Side-Chain Replacements in a Minibinder Against an Alphaproteobacterial Peroxiredoxin

The surface covered by the binder centred on one helix of the target, together with nearby loops and the edge of another helix. It combined methionine, leucine and glycine with scattered charged side chains. The target was a peroxiredoxin from Alphaproteobacteria, possibly a single domain of it, and the binder was a helical protein of 65 residues.

Target sequence: MRIKTFFAGLALSGLTACASMPPTPPPAKERTDAMLTIITSADPETQLMALVLTRSAMEAGERPHILLCSAGGDLALKDAPASATAPLQPKGASPQGLLKMLMSGGVGVEVCAIYLPNRPFGAEALLDGVGVAKPEDMGARIAAPGETILSF

Starting binder: DFWSLLFRVFEKIDDPEIIQEVQDKVFDYYVKNKDNASPEELSEAMIDIIDQVLKDNGLSLSDVQ

Predicted starting complex, target first:
Amino acid sequence: MRIKTFFAGLALSGLTACASMPPTPPPAKERTDAMLTIITSADPETQLMALVLTRSAMEAGERPHILLCSAGGDLALKDAPASATAPLQPKGASPQGLLKMLMSGGVGVEVCAIYLPNRPFGAEALLDGVGVAKPEDMGARIAAPGETILSF
Amino acid sequence: DFWSLLFRVFEKIDDPEIIQEVQDKVFDYYVKNKDNASPEELSEAMIDIIDQVLKDNGLSLSDVQ
Repeated sequence: MRIKTFFAGLALSGLTACASMPPTPPPAKERTDAMLTIITSADPETQLMALVLTRSAMEAGERPHILLCSAGGDLALKDAPASATAPLQPKGASPQGLLKMLMSGGVGVEVCAIYLPNRPFGAEALLDGVGVAKPEDMGARIAAPGETILSF
Repeated sequence: DFWSLLFRVFEKIDDPEIIQEVQDKVFDYYVKNKDNASPEELSEAMIDIIDQVLKDNGLSLSDVQ
């Protein structure tokens, strides 16, 4: 006198509970190698760090573009502040020296559209090869999926 | 190539005056020639500039290889 009870295996009814589950998340957008480094700081150690990270990212396969705004625009001057050209430890690199090196490698460099209008000089004061960014072009980069954007 | 050499110069050379001379001379060449030379011609010329700056300071490309 023993009744054997069979346990029903996992029924398809467990899959019916999945019919009310949340939507499948959209696939992650594919990352691009495009990168935008924005420098606003007047602090030479901060400026150098931004450029070192940009160099290191380029070594890793990124295609950086550099946007210099506010006090960061002074890095692009022919007659730059002494802090832009002063060597920093440990290697004696300067912010403008590393900027020039990156430009020599084909990295694009632009000042913000509002930089020159708020200065007593024009585009002739910029290092050769430095452009003036259009806000709509920078806005398009910021909105582009998968671009890495760093601000300093 | 040019980037690899430039990074090794930064890694191996401790003299900030040599580093600044490399950066300034390479940049002056680049801005004058970027519209009139191929990427390959630019790279070769900038490598030659690095080599000459090293030689002027008692070094050679082998010192940063």

Each variant was made from the running best and compared with it. All structures and effects on binding were computed, not measured, and may be mistaken.

(1) Q23M and Y30F, in the binder's second helix, were predicted to impair binding. Met23 kept target Gly97 and added Met101, while Phe30 lay against target Met103 and Ser104 as the tyrosine had. These contacts did not explain the decline.

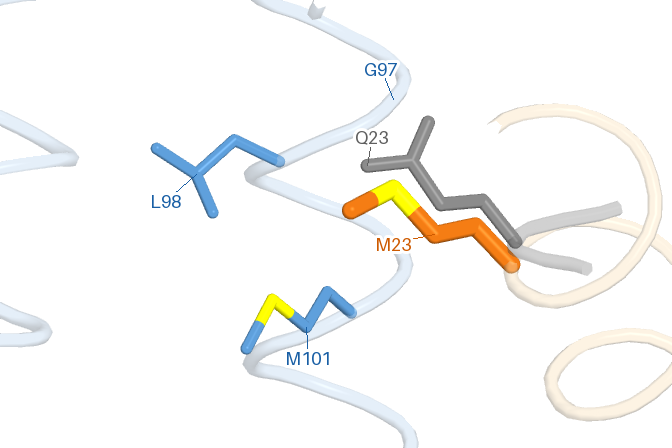
Q23M beside target Gly97, Leu98 and Met101, with the old side chain gray, the new one orange and target residues blue. The close-ups each come from a single predicted structure, whose polar contacts are dashed; the text counts only contacts that most of the models share.

(2) With I19S and Q23L in the same helix, the modelled interaction got weaker. Leu23 also reached target Met101, but Ser19 gave up a marginal contact with target Lys91, and binder Phe7 lost target Glu59. Extra hydrophobicity at position 23 again brought no evident benefit.

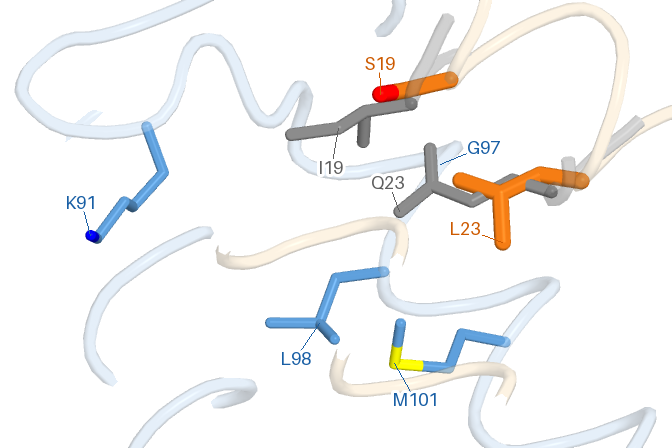
Q23L and I19S with target Lys91, Gly97, Leu98 and Met101.

(3) F10Y, D24W and M46Y, one in each helix, were predicted to be strongly deleterious. Phe10 had rested on target Ala93 and Met101, Asp24 had formed a salt bridge with target Lys100, and Met46 had grazed target Ser104. The variant could not be placed reliably, and no single replacement could be blamed.

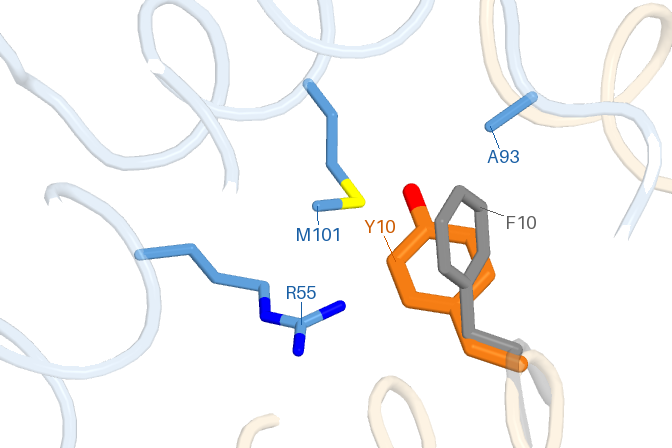
F10Y, laid onto the earlier pose, with target Arg55, Ala93 and Met101.

(4) After D1S and F27E, the modelled interface deteriorated sharply, leaving no dependable binding mode. The terminal Asp1 had made no lasting contact, whereas Phe27, in the second helix, had lain against target Lys100, Met103 and Leu127. A carboxylate in this largely nonpolar site was the likelier cause.

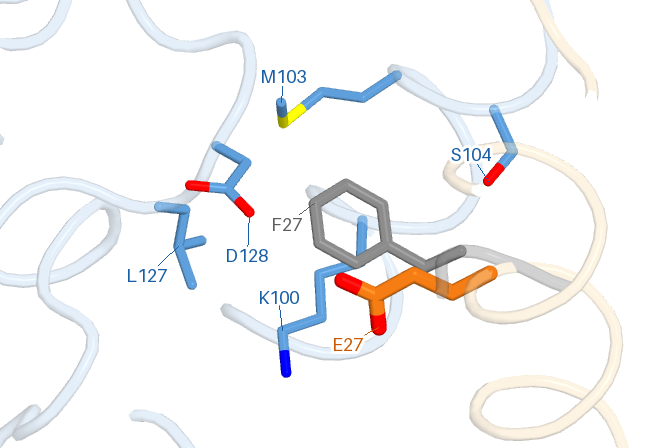
F27E among target Lys100, Met103, Ser104, Leu127 and Asp128.

(5) F10H with F27A was predicted to impair binding severely, and the binder's position became uncertain. Both phenylalanines had covered nonpolar surface, including target Met101 and Met103 respectively, which a polar ring and a methyl group probably could not match.

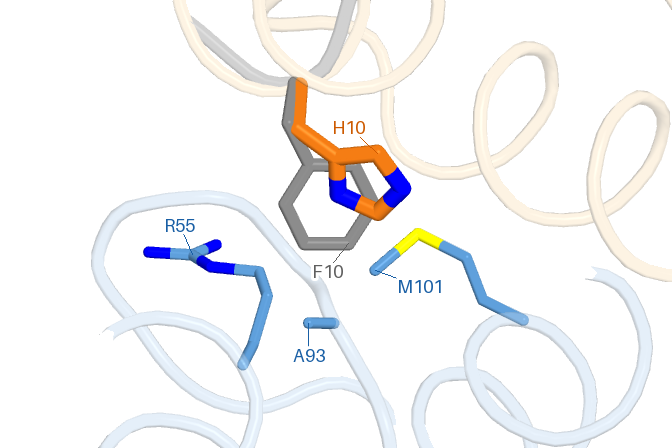
F10H, superposed on the earlier pose, with target Arg55, Ala93 and Met101.

(6) F2W and P16Q were predicted to be beneficial and were carried forward. Trp2, in the first helix, stayed on target Ser104, while Gln16, in the second, kept target Gly92 and added Pro87. Binder Trp3 gained a hydrogen bond to the target's Met101 backbone, and binder Phe7 exchanged target Glu59 for Leu98. Binder Glu11 traded its backbone hydrogen bond to target Lys91 for a salt bridge with target Arg55. The benefit may have come from this wider resettling.

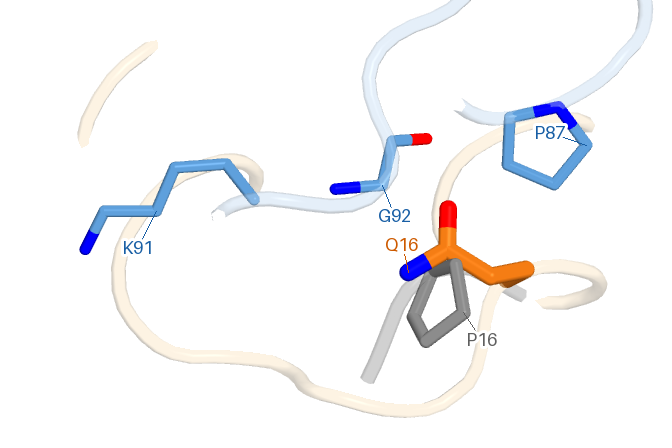
P16Q near target Pro87, Lys91 and Gly92.

(7) F7Y and E11Q, in the first helix, made the modelled interaction much weaker, with no trustworthy placement. Phe7 had contacted target Arg55, Leu98 and Met101, and Glu11 had paired with that arginine. Burying a hydroxyl while removing a complementary charge may have been costly.

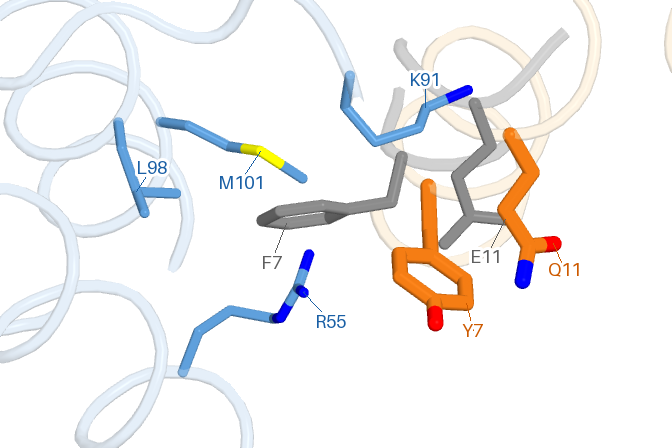
F7Y and E11Q with target Arg55, Lys91, Leu98 and Met101.

(8) With L6M, F7M and Q23E, the modelled interface improved, giving a new running best. Met6 and Glu23 retained their predecessors' contacts around target Met101, while Met7 only skimmed target Arg55 and Glu59. Binder Trp3 now lay against target Arg55 and Met101 and hydrogen-bonded to Glu59, perhaps using room vacated by the phenyl ring. It lost target Leu102 and its earlier hydrogen bond, however, and binder Glu11 lost its salt bridge, so the source of the gain was unclear.

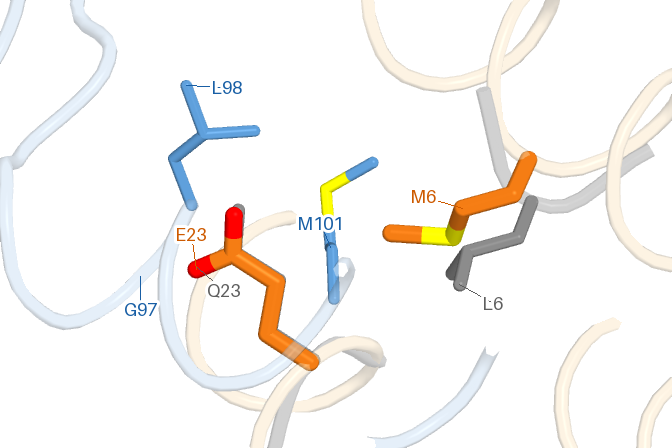
Q23E and L6M beside target Gly97, Leu98 and Met101.

(9) The first-helix replacements W2F, W3M and F10P were predicted to be roughly neutral and were not kept. Phe2 lost target Gly105, and Met3 exchanged target Met58 and the Glu59 hydrogen bond for Leu102. Where Phe10 had merely brushed target Lys91, Pro10 met Gly92 and Ala93, and binder Glu11 formed a main-chain hydrogen bond with Lys91. These loop contacts may have offset the smaller side chains.

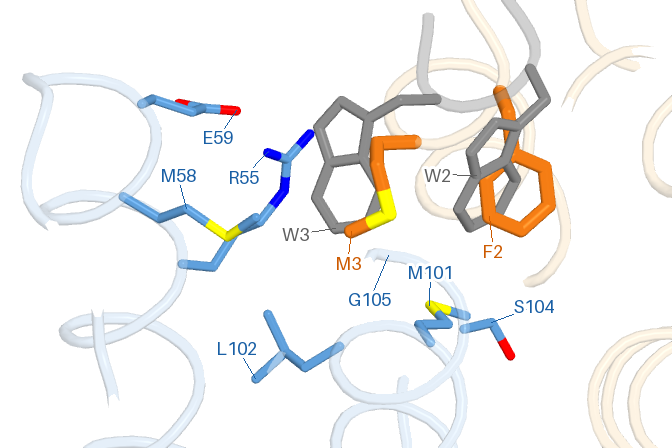
W3M and W2F with target Arg55, Glu59, Met101, Leu102 and Ser104.

(10) V31L and M46K were predicted to improve binding and entered the running best. Leu31, like the valine, touched target Asp128. From the third helix, Lys46 hydrogen-bonded to the backbone of target Ser104, supplying a donor that methionine lacked. Binder Trp2 and Trp3 also gained target Met101 and Leu102, respectively.

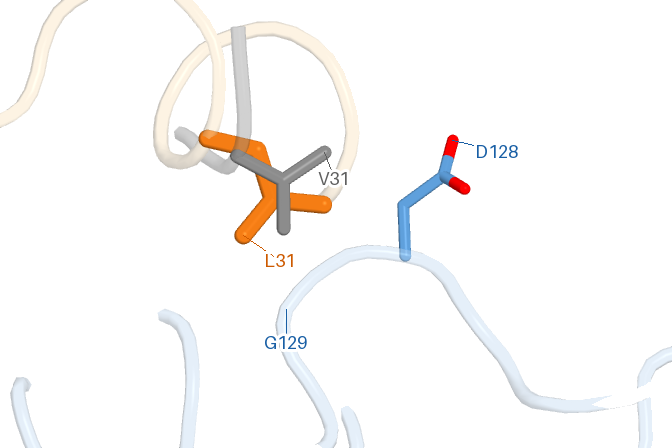
V31L next to target Asp128 and Gly129.

(11) On introducing F10Y and L27 in place of phenylalanine (F27L), the modelled interaction got stronger, and both replacements were retained. Tyr10 stayed on target Gly92 and Ala93 but left Met101. Leu27 kept target Lys100 and Met103, lost Leu127 and made a backbone hydrogen bond to Ser104. Binder Met7, Tyr30 and Leu31 gained target Lys91, Gly106 and Gly129, respectively, suggesting that a smaller but still hydrophobic residue at 27 let the helices settle closer.

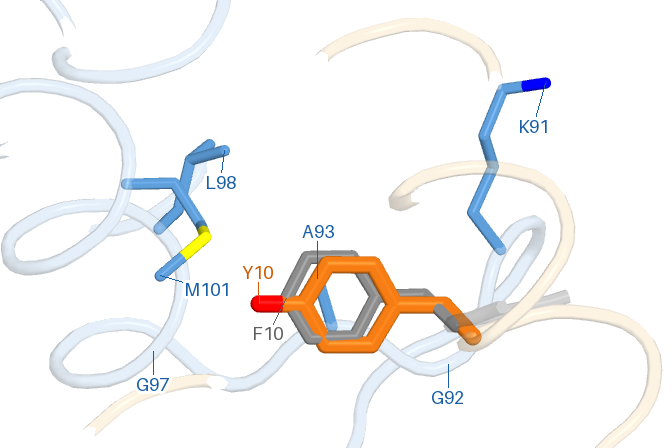
F10Y with target Lys91, Gly92, Ala93 and Met101.

(12) W3Q and D24W were predicted to be deleterious. Trp3 had spanned target Arg55, Leu98, Met101 and Leu102, of which Gln3 kept only Met101. Trp24 forfeited the salt bridge to target Lys100 and found no stable partner. Although binder Met7 picked up target Arg55 and Met101, binder Glu23 and Val26 lost that methionine.

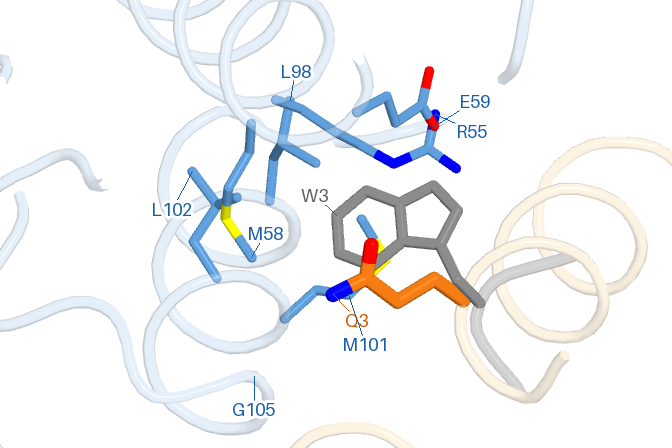
W3Q facing target Arg55, Leu98, Met101 and Leu102.

(13) Under Y10D, Q20T and Y30L, the modelled interface deteriorated greatly, and no reliable arrangement emerged. Gln20 had scarcely reached target Thr85, so the lost rings probably mattered more: Tyr10 had covered target Gly92 and Ala93, and Tyr30 target Met103, Ser104 and Gly106. Such small residues leave backbone exposed, which suits flat aromatic partners.

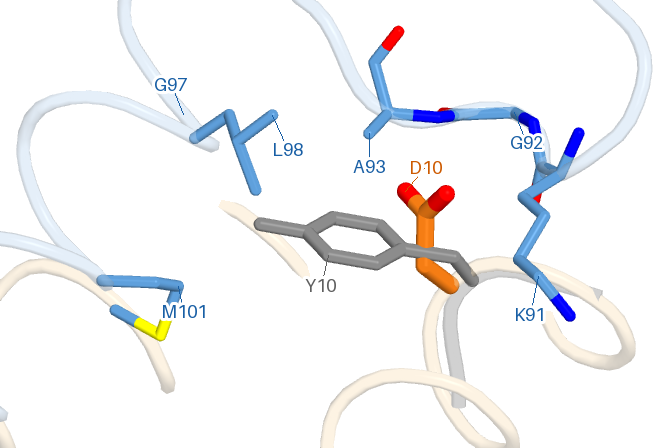
Y10D, laid onto the earlier pose, with target Lys91, Gly92 and Ala93.

(14) W2Q and W3R were predicted to impair binding greatly. Neither new residue held a steady contact where the tryptophans had covered target Met101 and its neighbours. Binder Met7 lost target Lys91, binder Glu11 lost its main-chain bond to it, and binder Val26 left target Met101. The nonpolar bulk at these positions appeared to anchor the first helix.

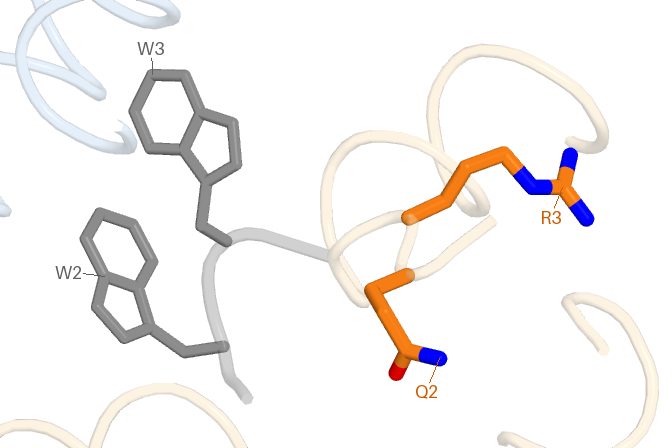
W3R and W2Q, with the old binder laid onto the new pose and no target residue near enough to draw.

(15) W2F, W3M and Y10H made the modelled interaction weaker. Phe2 retained only target Ser104, Met3 lost target Leu98 and Leu102, and His10 lost target Gly92. Target Met101 gained binder Met7 but lost Glu23 and Val26. Unlike in variant 9, no new loop contacts compensated for the missing tryptophans.

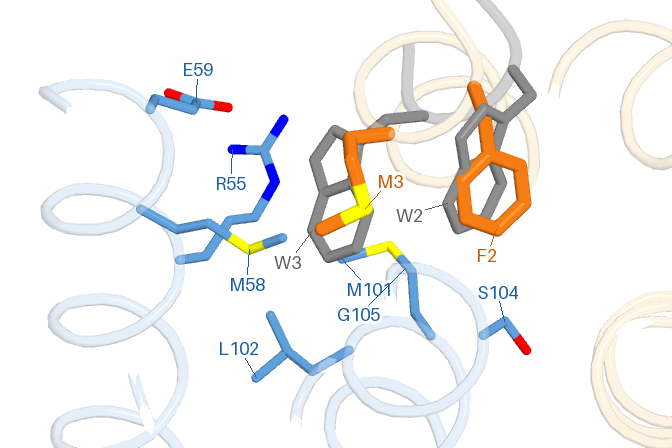
W3M and W2F beside target Arg55, Met101, Leu102, Ser104 and Gly105.

(16) Q16R and L31M, at opposite ends of the second helix, left the modelled interface essentially unchanged and were not adopted. Arg16 touched target Pro87 as glutamine had, and Met31 kept target Gly129 while swapping Asp128 for Met103. These peripheral sites seemed tolerant of long, flexible side chains.

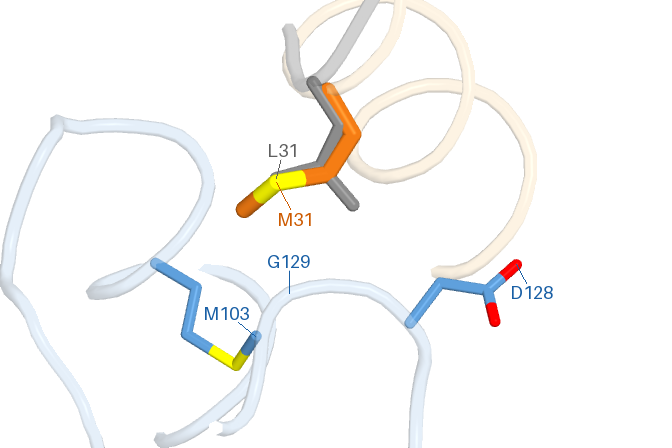
L31M near target Met103, Asp128 and Gly129.

(17) Together, Y10A, E23M and L27E were predicted to be highly deleterious, and the complex could not be modelled with confidence. The replacements removed the ring over target Gly92 and Ala93, altered a partner of target Gly97 and Met101, and put a charge beside target Met103. The last echoed variant 4, although neither variant isolated it.

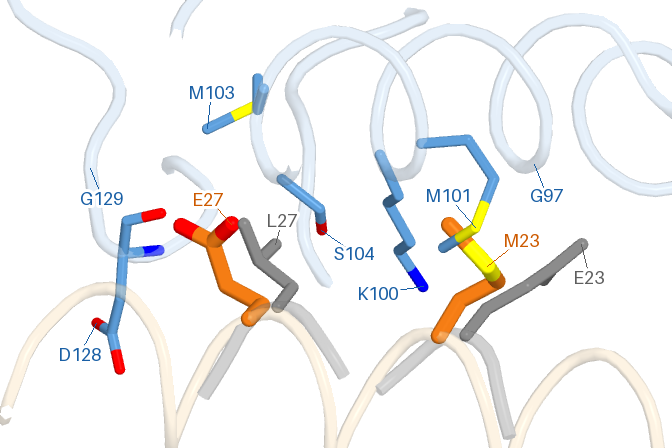
L27E and E23M, superposed on the earlier pose, with target Gly97, Lys100, Met101 and Met103.

(18) With E11W, E23W and L31E, the modelled interaction got far weaker, and the binder had no well-defined position. Glu11 had formed both a salt bridge and a main-chain bond with target Lys91. Besides the loss of that charge pair, Trp23 may have crowded target Gly97, and Glu31 may have repelled target Asp128.

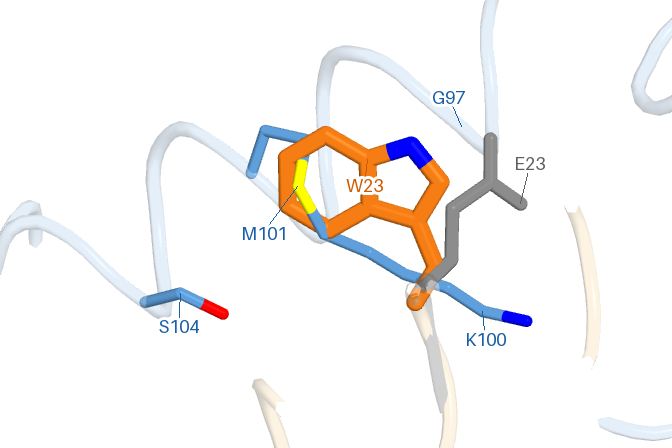
E23W, laid onto the earlier pose, with target Gly97, Lys100, Met101 and Ser104.

(19) W2H, W3M and L61M were predicted to impair binding. His2 kept only target Ser104, Met3 touched target Met58 and Met101 but lost Arg55 and both leucines, and binder Val26 left target Met101. Binder position 61, in a loop, made no persistent contact before or after, which pointed to the tryptophan replacements.

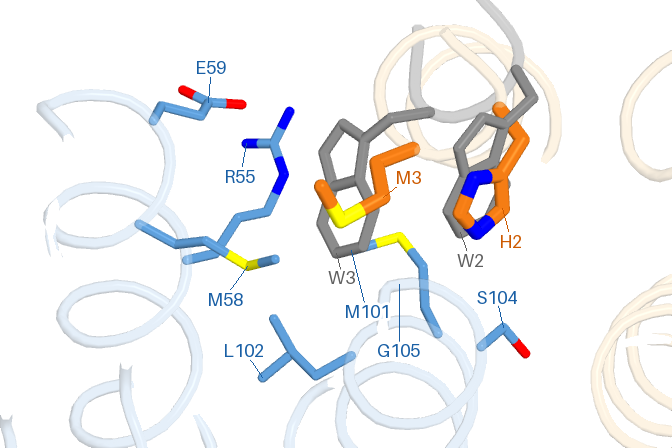
W3M and W2H with target Arg55, Met58, Met101, Leu102 and Ser104.

The best design overall was variant 11, which carried F2W, L6M, F7M, F10Y, P16Q, Q23E, F27L, V31L and M46K. Its interface was modelled with confidence and was predicted to be far better than that of the starting binder.

Final binder: DWWSLMMRVYEKIDDQEIIQEVEDKVLDYYLKNKDNASPEELSEAKIDIIDQVLKDNGLSLSDVQ

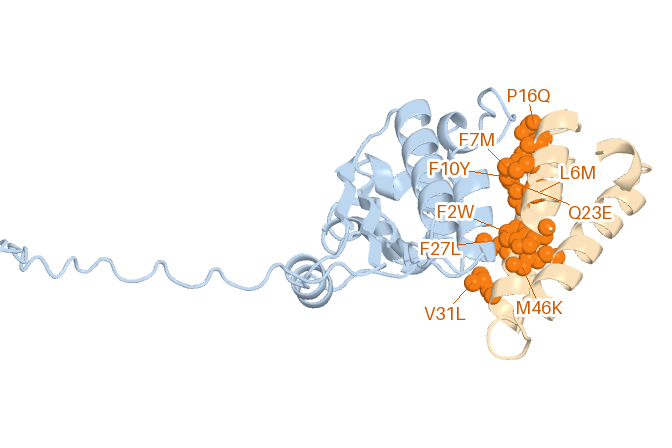
The final complex, with the target pale blue, the binder pale orange and side chains that differ from the start as orange spheres.

Because replacements always came in groups, preferences at single positions remained inferences. The predictions favoured a hydrophobic centre around target Met101, formed by binder Trp2, Trp3, Met6 and Val26, with Glu23 alongside. They also favoured leucine at binder position 27 against target Lys100 and Met103, tyrosines at 10 and 30 over glycine-containing stretches, and leucine or methionine at 31. Polar partners ringed this centre: binder Glu11 with target Lys91, binder Asp24 with target Lys100, and binder Lys46 with the backbone of target Ser104. The predictions disfavoured variants that put polar residues at binder positions 2 and 3, acids at 10, 27 or 31, alanine at 10 or 27, or tryptophan at 23, as well as those that replaced the acids at 11 and 24.